# Study guide: a nanobody against a phage tail assembly protein

The target is a phage tail assembly protein from Eubacteriales, possibly one domain of a longer chain. Proteins of this kind help build the tail of a bacterial virus.

Target sequence: MYQEISLRLNDGSEQKFPFLATGTTAYRYKQVFHQDLMILLNKMENSEDDQTDMTVGDKLAFIMNAQAEKKDMNRLNVDAFLTWADQFDGAELFLHMQEFVTLYLGSRRTTSKPKKEAAQLKGK

The site is a largely greasy surface formed by helices, with a polar loop beside it. The helices offer M38, L41, M44, M54, A91, F94, L95, M97, V101 and L105, with E45 and Q98 among them. The loop offers S47, D49, D50 and T52, and D89 adds another negative charge nearby.

The binder is a nanobody, a single antibody domain that reaches its target mainly through three loops, CDR1, CDR2 and CDR3.

Starting binder sequence: QVQLVESGGGLVQAGGSLRLSCAASGFTGKILFVHWYRQAPGKEREWVAAIVVPNGRTHYADSVKGRFTISRDNAKNTVYLQMNSLKPEDTAVYYCNVVTMERGLKMYEYWGQGTQVTVSS

Modelled complex:
């Protein structure tokens, strides 16, 4: 599942970055970060709040960007992630976390059908 | 069911302060993030501040750092935006935005109706 997302760089400019979720996304996440992506996402759901790793979205975005840009996956590591993430203000990737998680799970981030839309959700 | 109600907007002179509130009710999922956005007439909506509800971490746009403080009252399920040293450039409709995680790893986004803030010089 492919999407381009506009991200603001540290110089204030916006750039579109490509993101691709594949059947190997979770496997590559585990190879690079040594953590199980689905376990981390389930922790966010199940309210163990003080110990939830909220950087899961940033790391997921890095993997999906690397897949979309067809990078050598054997060269991906934590240092490559940190270098990639340093392009953005510390809040930028966090602000798009819903889009990254939704892309991975195959759901639209502009939820046109969720039963929980009481406040008139806005599309993109 | 789900309701987001912003309040605390109004007219204030430059250098003044306002405190916005976002009261959330009717949610069945886990509230992950609360954001404040603002939109001035003829401009695109601009992100202002966020709180990560599970761990209490806060984030701010550069244009408001040091002047605005986002906080949460856990007992009342209410998020505040304390706005100090207000400038005419802060004039906008301010929106509360809530992101939830529901059972089955479903994420939802909710917007409030907005509250007008007007800063006169």
């Amino acid at each position: 599942m492919y999407q381009e997302i506009s991200l603001r760089l540290n110089d204030g400019s916006e750039q579109k970055f490509p993101f691709l979720a594949t059947g190997t996304t979770a496997y590559r996440y585990k190879q690079v970060f040594h953590q199980d992506l689905m376990i981390l996402l389930n922790k966010m759901e199940n309210s163990e709040d003080d110990q939830t790793d909220m950087t899961v979205g940033d790391k997921l975005a890095f993997i999906m960007n690397a897949q979309a840009e067809k990078k050598d996956m054997n060269r991906l590591n934590v240092d490559a992630f940190l270098t990639w993430a340093d392009q953005f203000d510390g809040a930028e990737l966090f602000l798009h976390m819903q889009e990254f998680v939704t892309l991975y799970l195959g759901s639209r981030r502009t939820t046109s059908k969720p039963k929980k839309e009481a406040a008139q959700l806005k599309g993109k | 069911q789900v309701q987001l109600v912003e309040s605390g907007g109004g007219l204030v002179q430059a250098g003044g302060s306002l405190r916005l509130s976002c009261a959330a009710s009717g949610f069945t999922g886990k509230i992950l993030f609360v954001h404040w956005y603002r939109q001035a007439p003829g401009k695109e909506r601009e992100w202002v501040a966020a709180i990560v509800v599970p761990n209490g971490r806060t984030h701010y746009a550069d244009s408001v750092k040091g002047r605005f403080t986002i906080s949460r009252d856990n007992a009342k399920n209410t998020v505040y935006l304390q706005m100090n040293s207000l400038k005419p450039e802060d004039t906008a409709v301010y929106y509360c935005n809530v992101v939830t995680m529901e059972r089955g790893l479903k994420m939802y986004e909710y917007w409030g109706q907005g509250t007008q803030v007007t800063v006169s010089s």

In the starting model, binder F33, H35, A50, V52 and H59 gather around target F94, while binder L105 sits among target M38, L41, N42, E45 and L105. Structures and outcomes alike are computed, not measured: the effect of each sequence change is inferred from how a structure prediction model rates the interface. Each design below is compared with the parent sequence, meaning the best one so far.

1. What happens to binding in the R103K + G104A variant? It likely stays about where it is, so the parent sequence is kept. Both edits lie in CDR3. Residue 103 makes only light contact with target E45, as arginine or as lysine. Residue 104 hydrogen-bonds to E45 through its own backbone, and alanine keeps that bond. The pose shifts a little, but the chemistry hardly changes: one positive side chain replaces another, and one tiny residue replaces another.

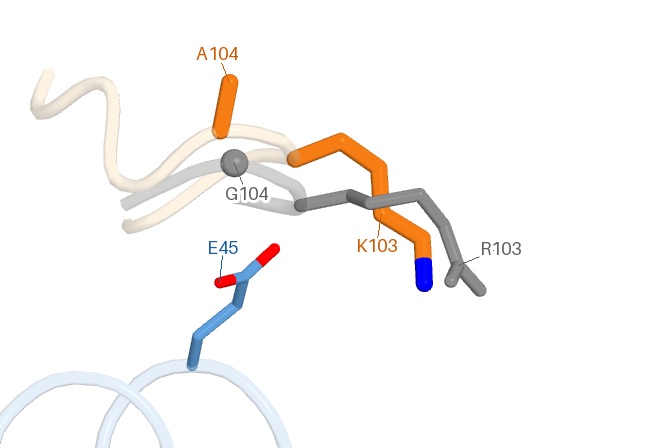
Close-up of G104A and R103K near target E45, with the old side chains in gray, the new ones in orange and the target in blue. In every panel, a dashed line is a polar contact in that particular model; some don't hold up in repeat predictions, and the text doesn't count them.

2. Can L105F, in CDR3, be regarded as beneficial for engagement of the target? No, it is predicted to be detrimental, and L105 stays. In the parent sequence this leucine nestles against target M38, L41, N42, E45 and L105. With phenylalanine the model finds no placement it trusts, so the new contacts cannot be read. One plausible reason is size: the ring is bulkier than the side chain it replaces.

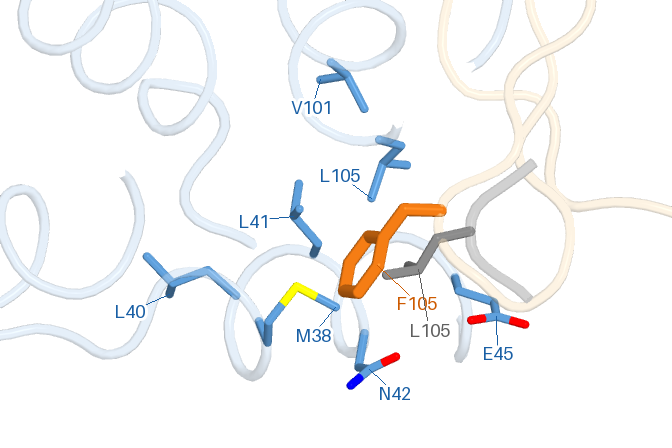
Close-up of L105F, laid onto the earlier design's pose, with target M38, L40, L41, N42, E45, V101 and L105.

3. Does H59F, in CDR2, help or hurt? It is predicted to help, and F59 is carried into the parent sequence. The histidine rests against target F94. The phenylalanine keeps that contact and adds target A91, as the pose shifts slightly. A less polar aromatic ring probably suits this greasy patch.

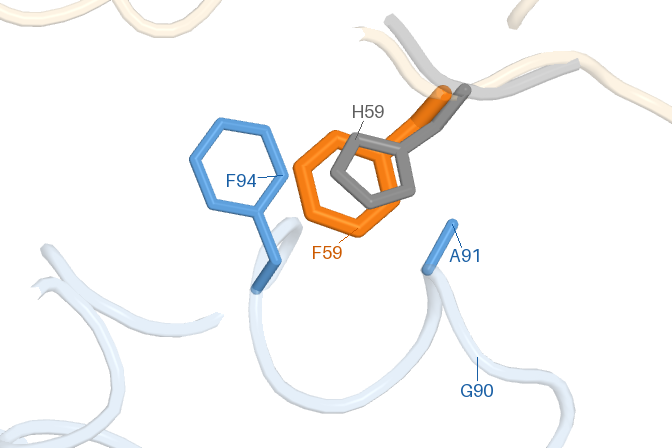
Close-up of H59F with target G90, A91 and F94.

4. What happens to binding in the P54S variant? It likely stays put, and P54 is kept. This CDR2 residue sits at the edge of the polar loop, where proline lightly brushes target D49, D50 and T52. Serine still brushes D50 and T52 but no longer reaches D49. Since the contact is slight to begin with, there is probably little to lose.

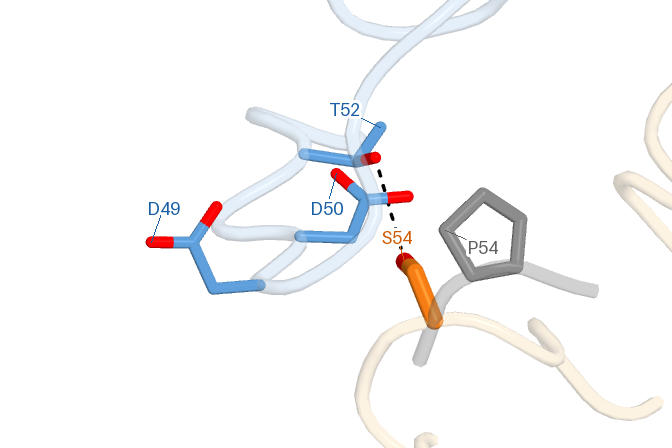
Close-up of P54S with target D49, D50 and T52.

5. Can F33L + G104H be regarded as beneficial for engagement of the target? No, the pair is predicted to be detrimental, and neither edit is kept. In the parent sequence, CDR1 residue F33 lies against target M54, F94 and M97, while the backbone of G104 in CDR3 bonds to E45. The model offers no reliable pose for the variant. Leucine gives up an aromatic ring and histidine is much larger than glycine; either change could be responsible, and this design cannot separate them.

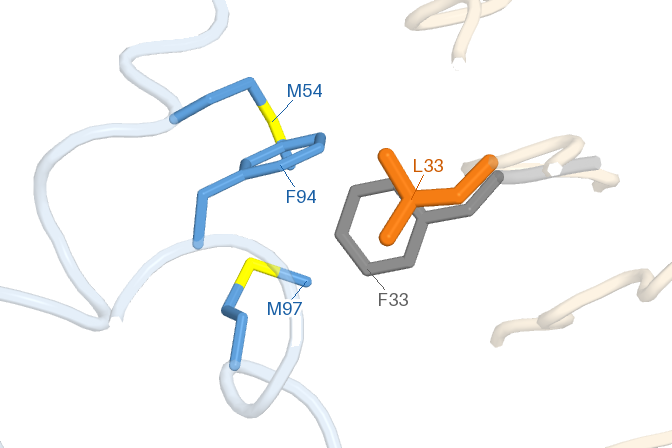
Close-up of F33L with target M54, F94 and M97.

6. Does K106E, in CDR3, help or hurt? Neither, by prediction, so K106 remains. The lysine has no lasting contact with the target. The glutamate gains one, a salt bridge with target K113, and the pose shifts. Opposite charges attract, so the new contact makes sense, but the contacts do not show why it brings no overall benefit.

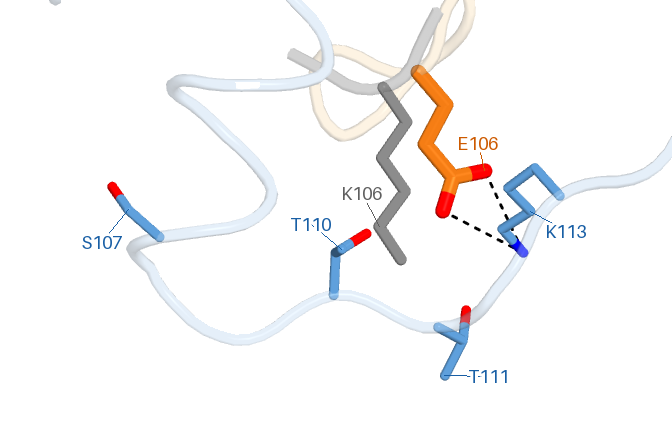
Close-up of K106E with target S107, T110, T111 and K113.

7. What happens to binding in the L32Y variant? It likely goes down, and L32 is kept. This CDR1 residue leans on target M44, and the tyrosine does too, so the listed contacts do not explain the loss. Tyrosine is larger than leucine and carries a polar hydroxyl, which may fit less comfortably beside a greasy methionine.

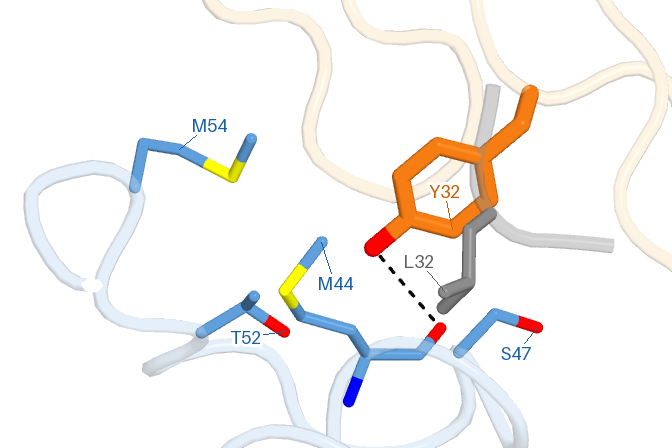
Close-up of L32Y with target M44, S47, T52 and M54.

8. Can N55K + Y108R be regarded as beneficial for engagement of the target? No, the pair is predicted to be inconsequential, and the parent sequence stands. In CDR2, N55 lightly meets target D50, T52 and M54, whereas K55 settles more firmly against D50 and Q51. In CDR3, residue 108 only grazes target Q98 before and after. Lysine's positive charge probably favors the approach to D50, yet the prediction shows no net gain from the two edits together.

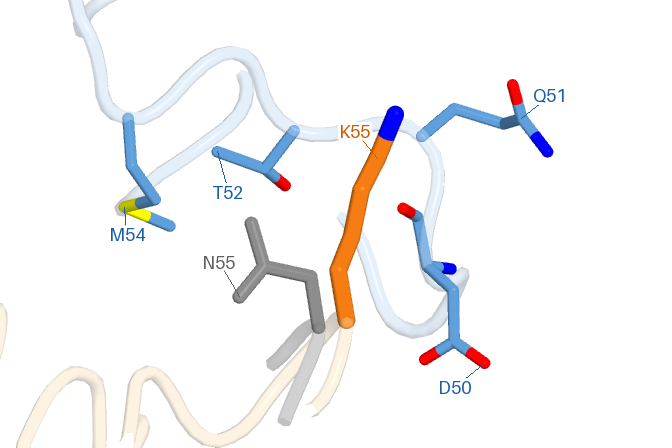
Close-up of N55K with target D50, Q51, T52 and M54.

9. Does F59H + Y108E help or hurt? Neither, by prediction, and F59 and Y108 both stay. The histidine at position 59 still covers target A91 and F94, and residue 108 still only grazes Q98. Both side chains at 59 are aromatic, which may be why the contacts survive. The result also tempers the case for F59: its advantage over histidine does not show here, although the second edit clouds the comparison.

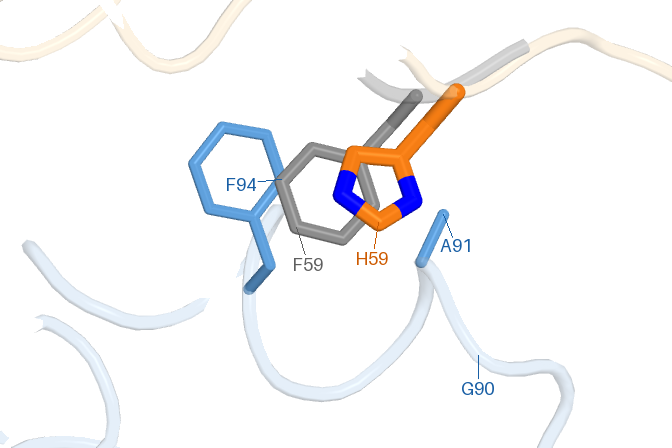
Close-up of F59H with target G90, A91 and F94.

10. What happens to binding in the F33H variant? It likely goes down, and F33 is kept. Phenylalanine touches target M54, F94 and M97; histidine holds only F94. The pose shifts, and the neighboring binder residue L32 loses its contact with target M44. Histidine is smaller and more polar than phenylalanine, so it probably fills this greasy spot less well.

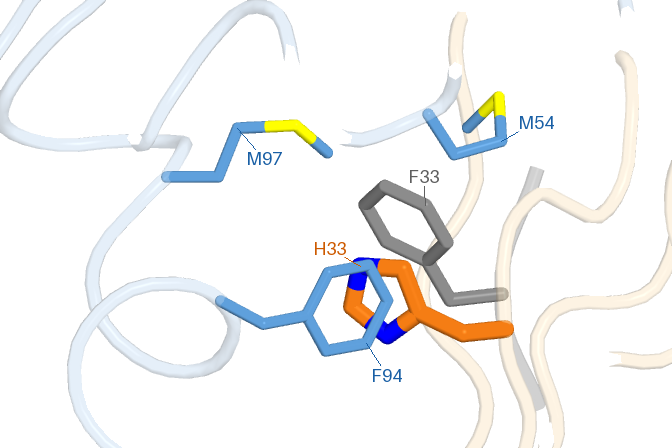
Close-up of F33H with target M54, F94 and M97.

11. Can L105K + M107Y be regarded as beneficial for engagement of the target? No, the pair is predicted to be strongly detrimental, and both CDR3 residues revert. In the parent sequence, binder L105 sits against target L41, E45 and L105, and binder M107 against target Q98 and V101. The variant has no dependable pose. A charged lysine among greasy side chains is a likely cause, but M107Y changes at the same time and may share the blame.

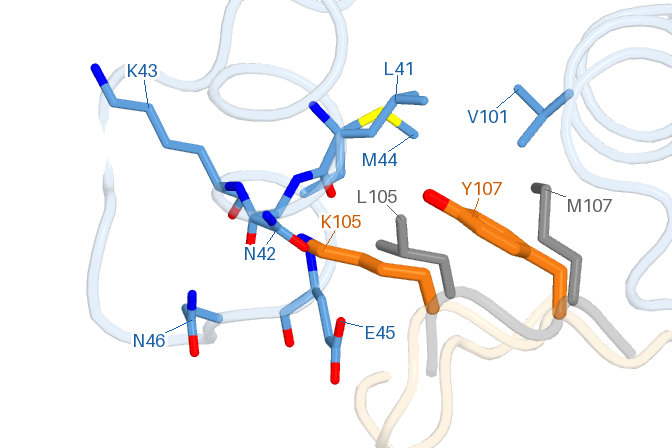
Close-up of L105K and M107Y, laid onto the earlier design's pose, with target L41, N42, K43, M44, E45, N46 and V101.

12. Does K30R + M107F help or hurt? It is predicted to help, by a large margin, and both edits join the parent sequence. In CDR1, K30 rests on target M44 and N46; the side chain of R30 instead hydrogen-bonds to the target backbone at K43, M44 and S47. In CDR3, F107 keeps M107's contacts with Q98 and V101 and adds M44. Arginine can form several hydrogen bonds at once, which probably suits exposed backbone, but the gain belongs to the pair.

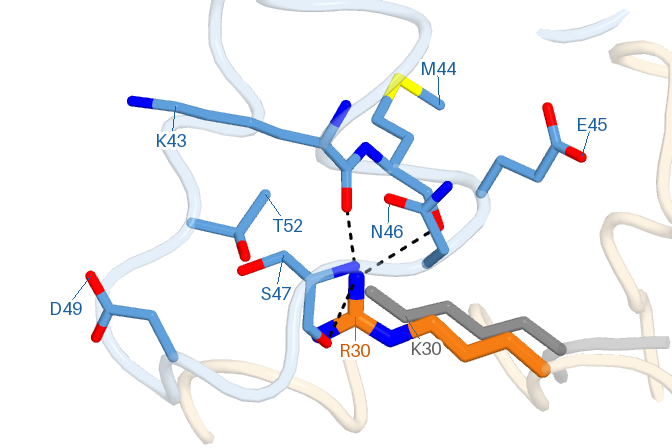
Close-up of K30R with target K43, M44, E45, N46, S47, D49 and T52.

13. What happens to binding in the Y108K + E109N variant? It likely goes up, and both CDR3 edits are carried forward. Y108 sits against target A118, and K108 has no steady partner. E109 lies along target K122, while N109 hydrogen-bonds to target Q98. The new bond, between two polar amide side chains, is a reasonable explanation, though the design does not isolate it from the change at 108.

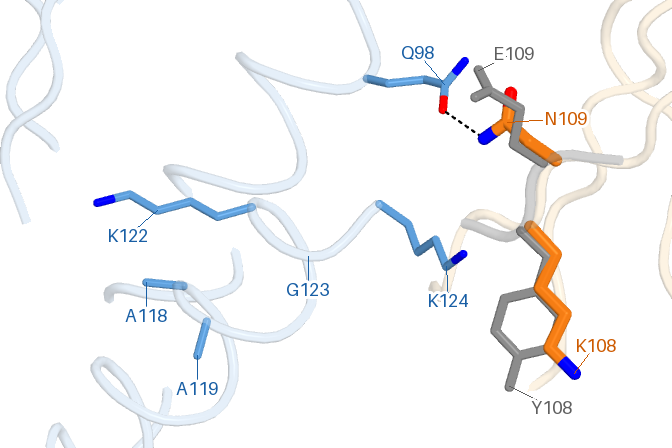
Close-up of Y108K and E109N with target Q98, A118, A119, K122, G123 and K124.

14. Can R30D + E102R be regarded as beneficial for engagement of the target? No, the pair is predicted to be strongly detrimental, and R30 and E102 stay. In the parent sequence, R30 bonds to the target backbone at K43, M44 and D49, bonds to T52, and lies against E45 and S47. D30 keeps only S47. Residue 102 touches E45 lightly either way. Elsewhere in the binder, F107 loses M44, while P54 gains S47 and the backbone of R103 gains a bond to E45. Aspartate is short and negative, a poor match for a neighborhood containing E45 and D49, though E102R may also contribute.

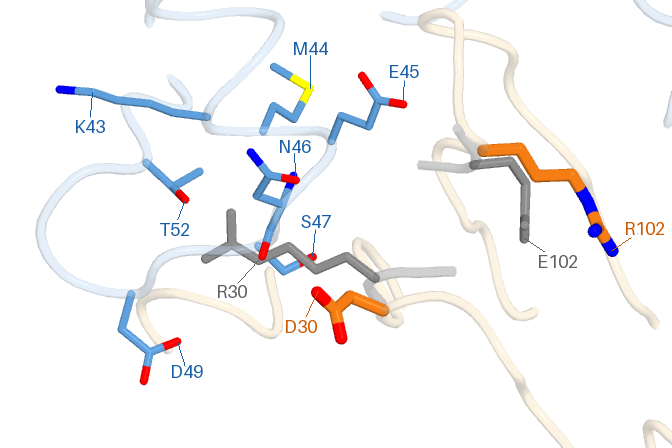
Close-up of R30D and E102R with target K43, M44, E45, N46, S47, D49 and T52.

15. Does R30V + N109R help or hurt? It is predicted to hurt, and badly, so neither edit is kept. The parent sequence has R30's network of hydrogen bonds and N109's bond to target Q98; the variant has no pose firm enough to read. Valine's side chain cannot hydrogen-bond, which probably costs the first of these. The share due to N109R remains unknown.

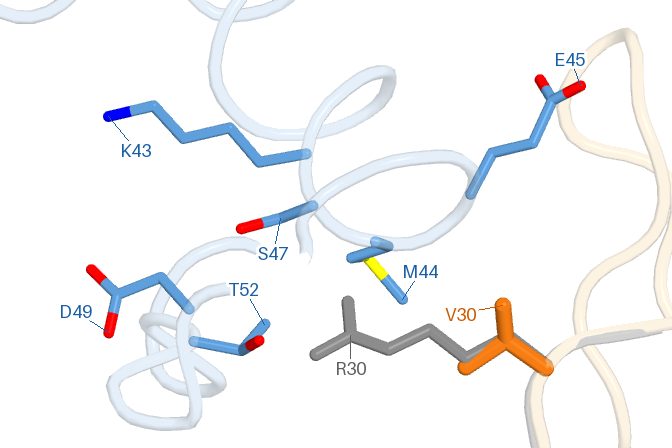
Close-up of R30V, laid onto the earlier design's pose, with target K43, M44, E45, S47, D49 and T52.

16. What happens to binding in the F59P variant? It likely goes down, and F59 is kept. Phenylalanine covers target G90, A91 and F94, but proline reaches only F94. The nearby binder residue N55 also loses its side-chain bond to the backbone of target T52. Proline is smaller and has no aromatic ring, so it probably covers less of the patch.

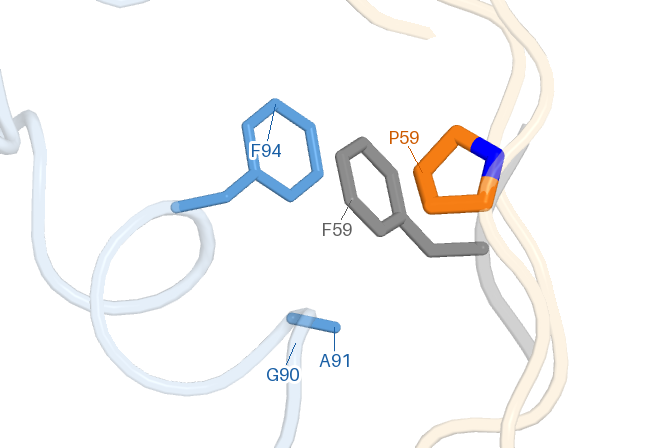
Close-up of F59P with target G90, A91 and F94.

17. Can R30I + G104K be regarded as beneficial for engagement of the target? No, the pair is predicted to be strongly detrimental, and the parent sequence is unchanged. I30 touches only target S47. The backbone of residue 104 keeps its bond to E45 but loses the one to target R109, and N55 again loses T52. Isoleucine's side chain cannot replace arginine's hydrogen bonds, a likely reason for much of the loss, though G104K may add to it.

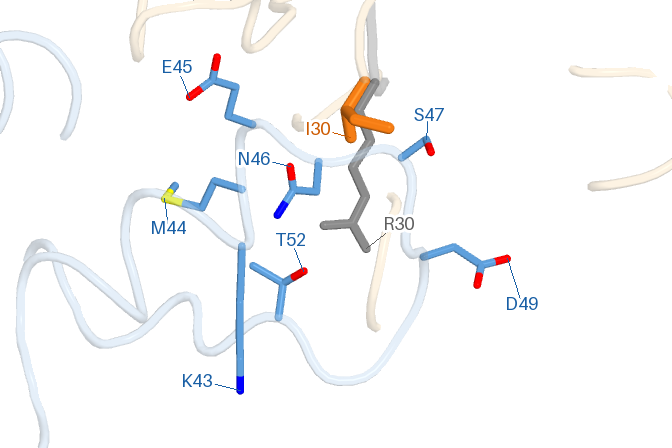
Close-up of R30I with target K43, M44, E45, N46, S47, D49 and T52.

The best design overall is therefore the parent sequence left by the thirteenth design. It carries H59F, K30R, M107F, Y108K and E109N, and is predicted to be far better than the start.

Final binder sequence: QVQLVESGGGLVQAGGSLRLSCAASGFTGRILFVHWYRQAPGKEREWVAAIVVPNGRTFYADSVKGRFTISRDNAKNTVYLQMNSLKPEDTAVYYCNVVTMERGLKFKNYWGQGTQVTVSS

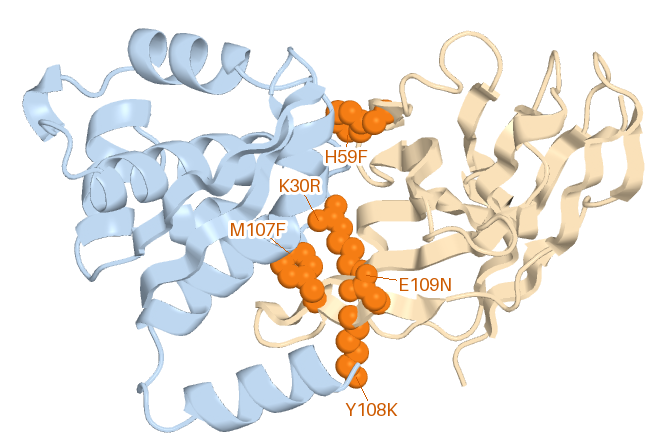
The whole final complex, with the target in pale blue, the binder in pale orange and the side chains that differ from the start as orange spheres.

What does this target want from a binder? The predictions favor a greasy center with well-placed polar contacts around it. At position 33, phenylalanine suits target M54, F94 and M97; histidine alone does worse, and leucine does worse in a pair. At 59, an aromatic side chain is favored over proline, with phenylalanine ahead of histidine in one comparison and level in another. At 105, leucine fits the greasy helices; phenylalanine is worse, and lysine appears in a pair that fails badly. At 32, leucine is preferred to tyrosine.

At position 30, the predictions favor arginine, which can bond to the target's backbone near the polar loop. Aspartate, valine and isoleucine all come with large losses, each alongside a second edit. At 107 and 109, phenylalanine and asparagine both arrive in improving pairs, so their separate worth is unproven. At 104, the backbone bond to E45 survives a change to alanine, while the larger histidine and lysine appear only in losing pairs.

Positions 54 and 106 tolerate the single edits tried, and contact alone does not guarantee a gain. What the predictions advise against is polar or undersized side chains facing F94, extra bulk or charge at 105, and the loss of arginine at 30.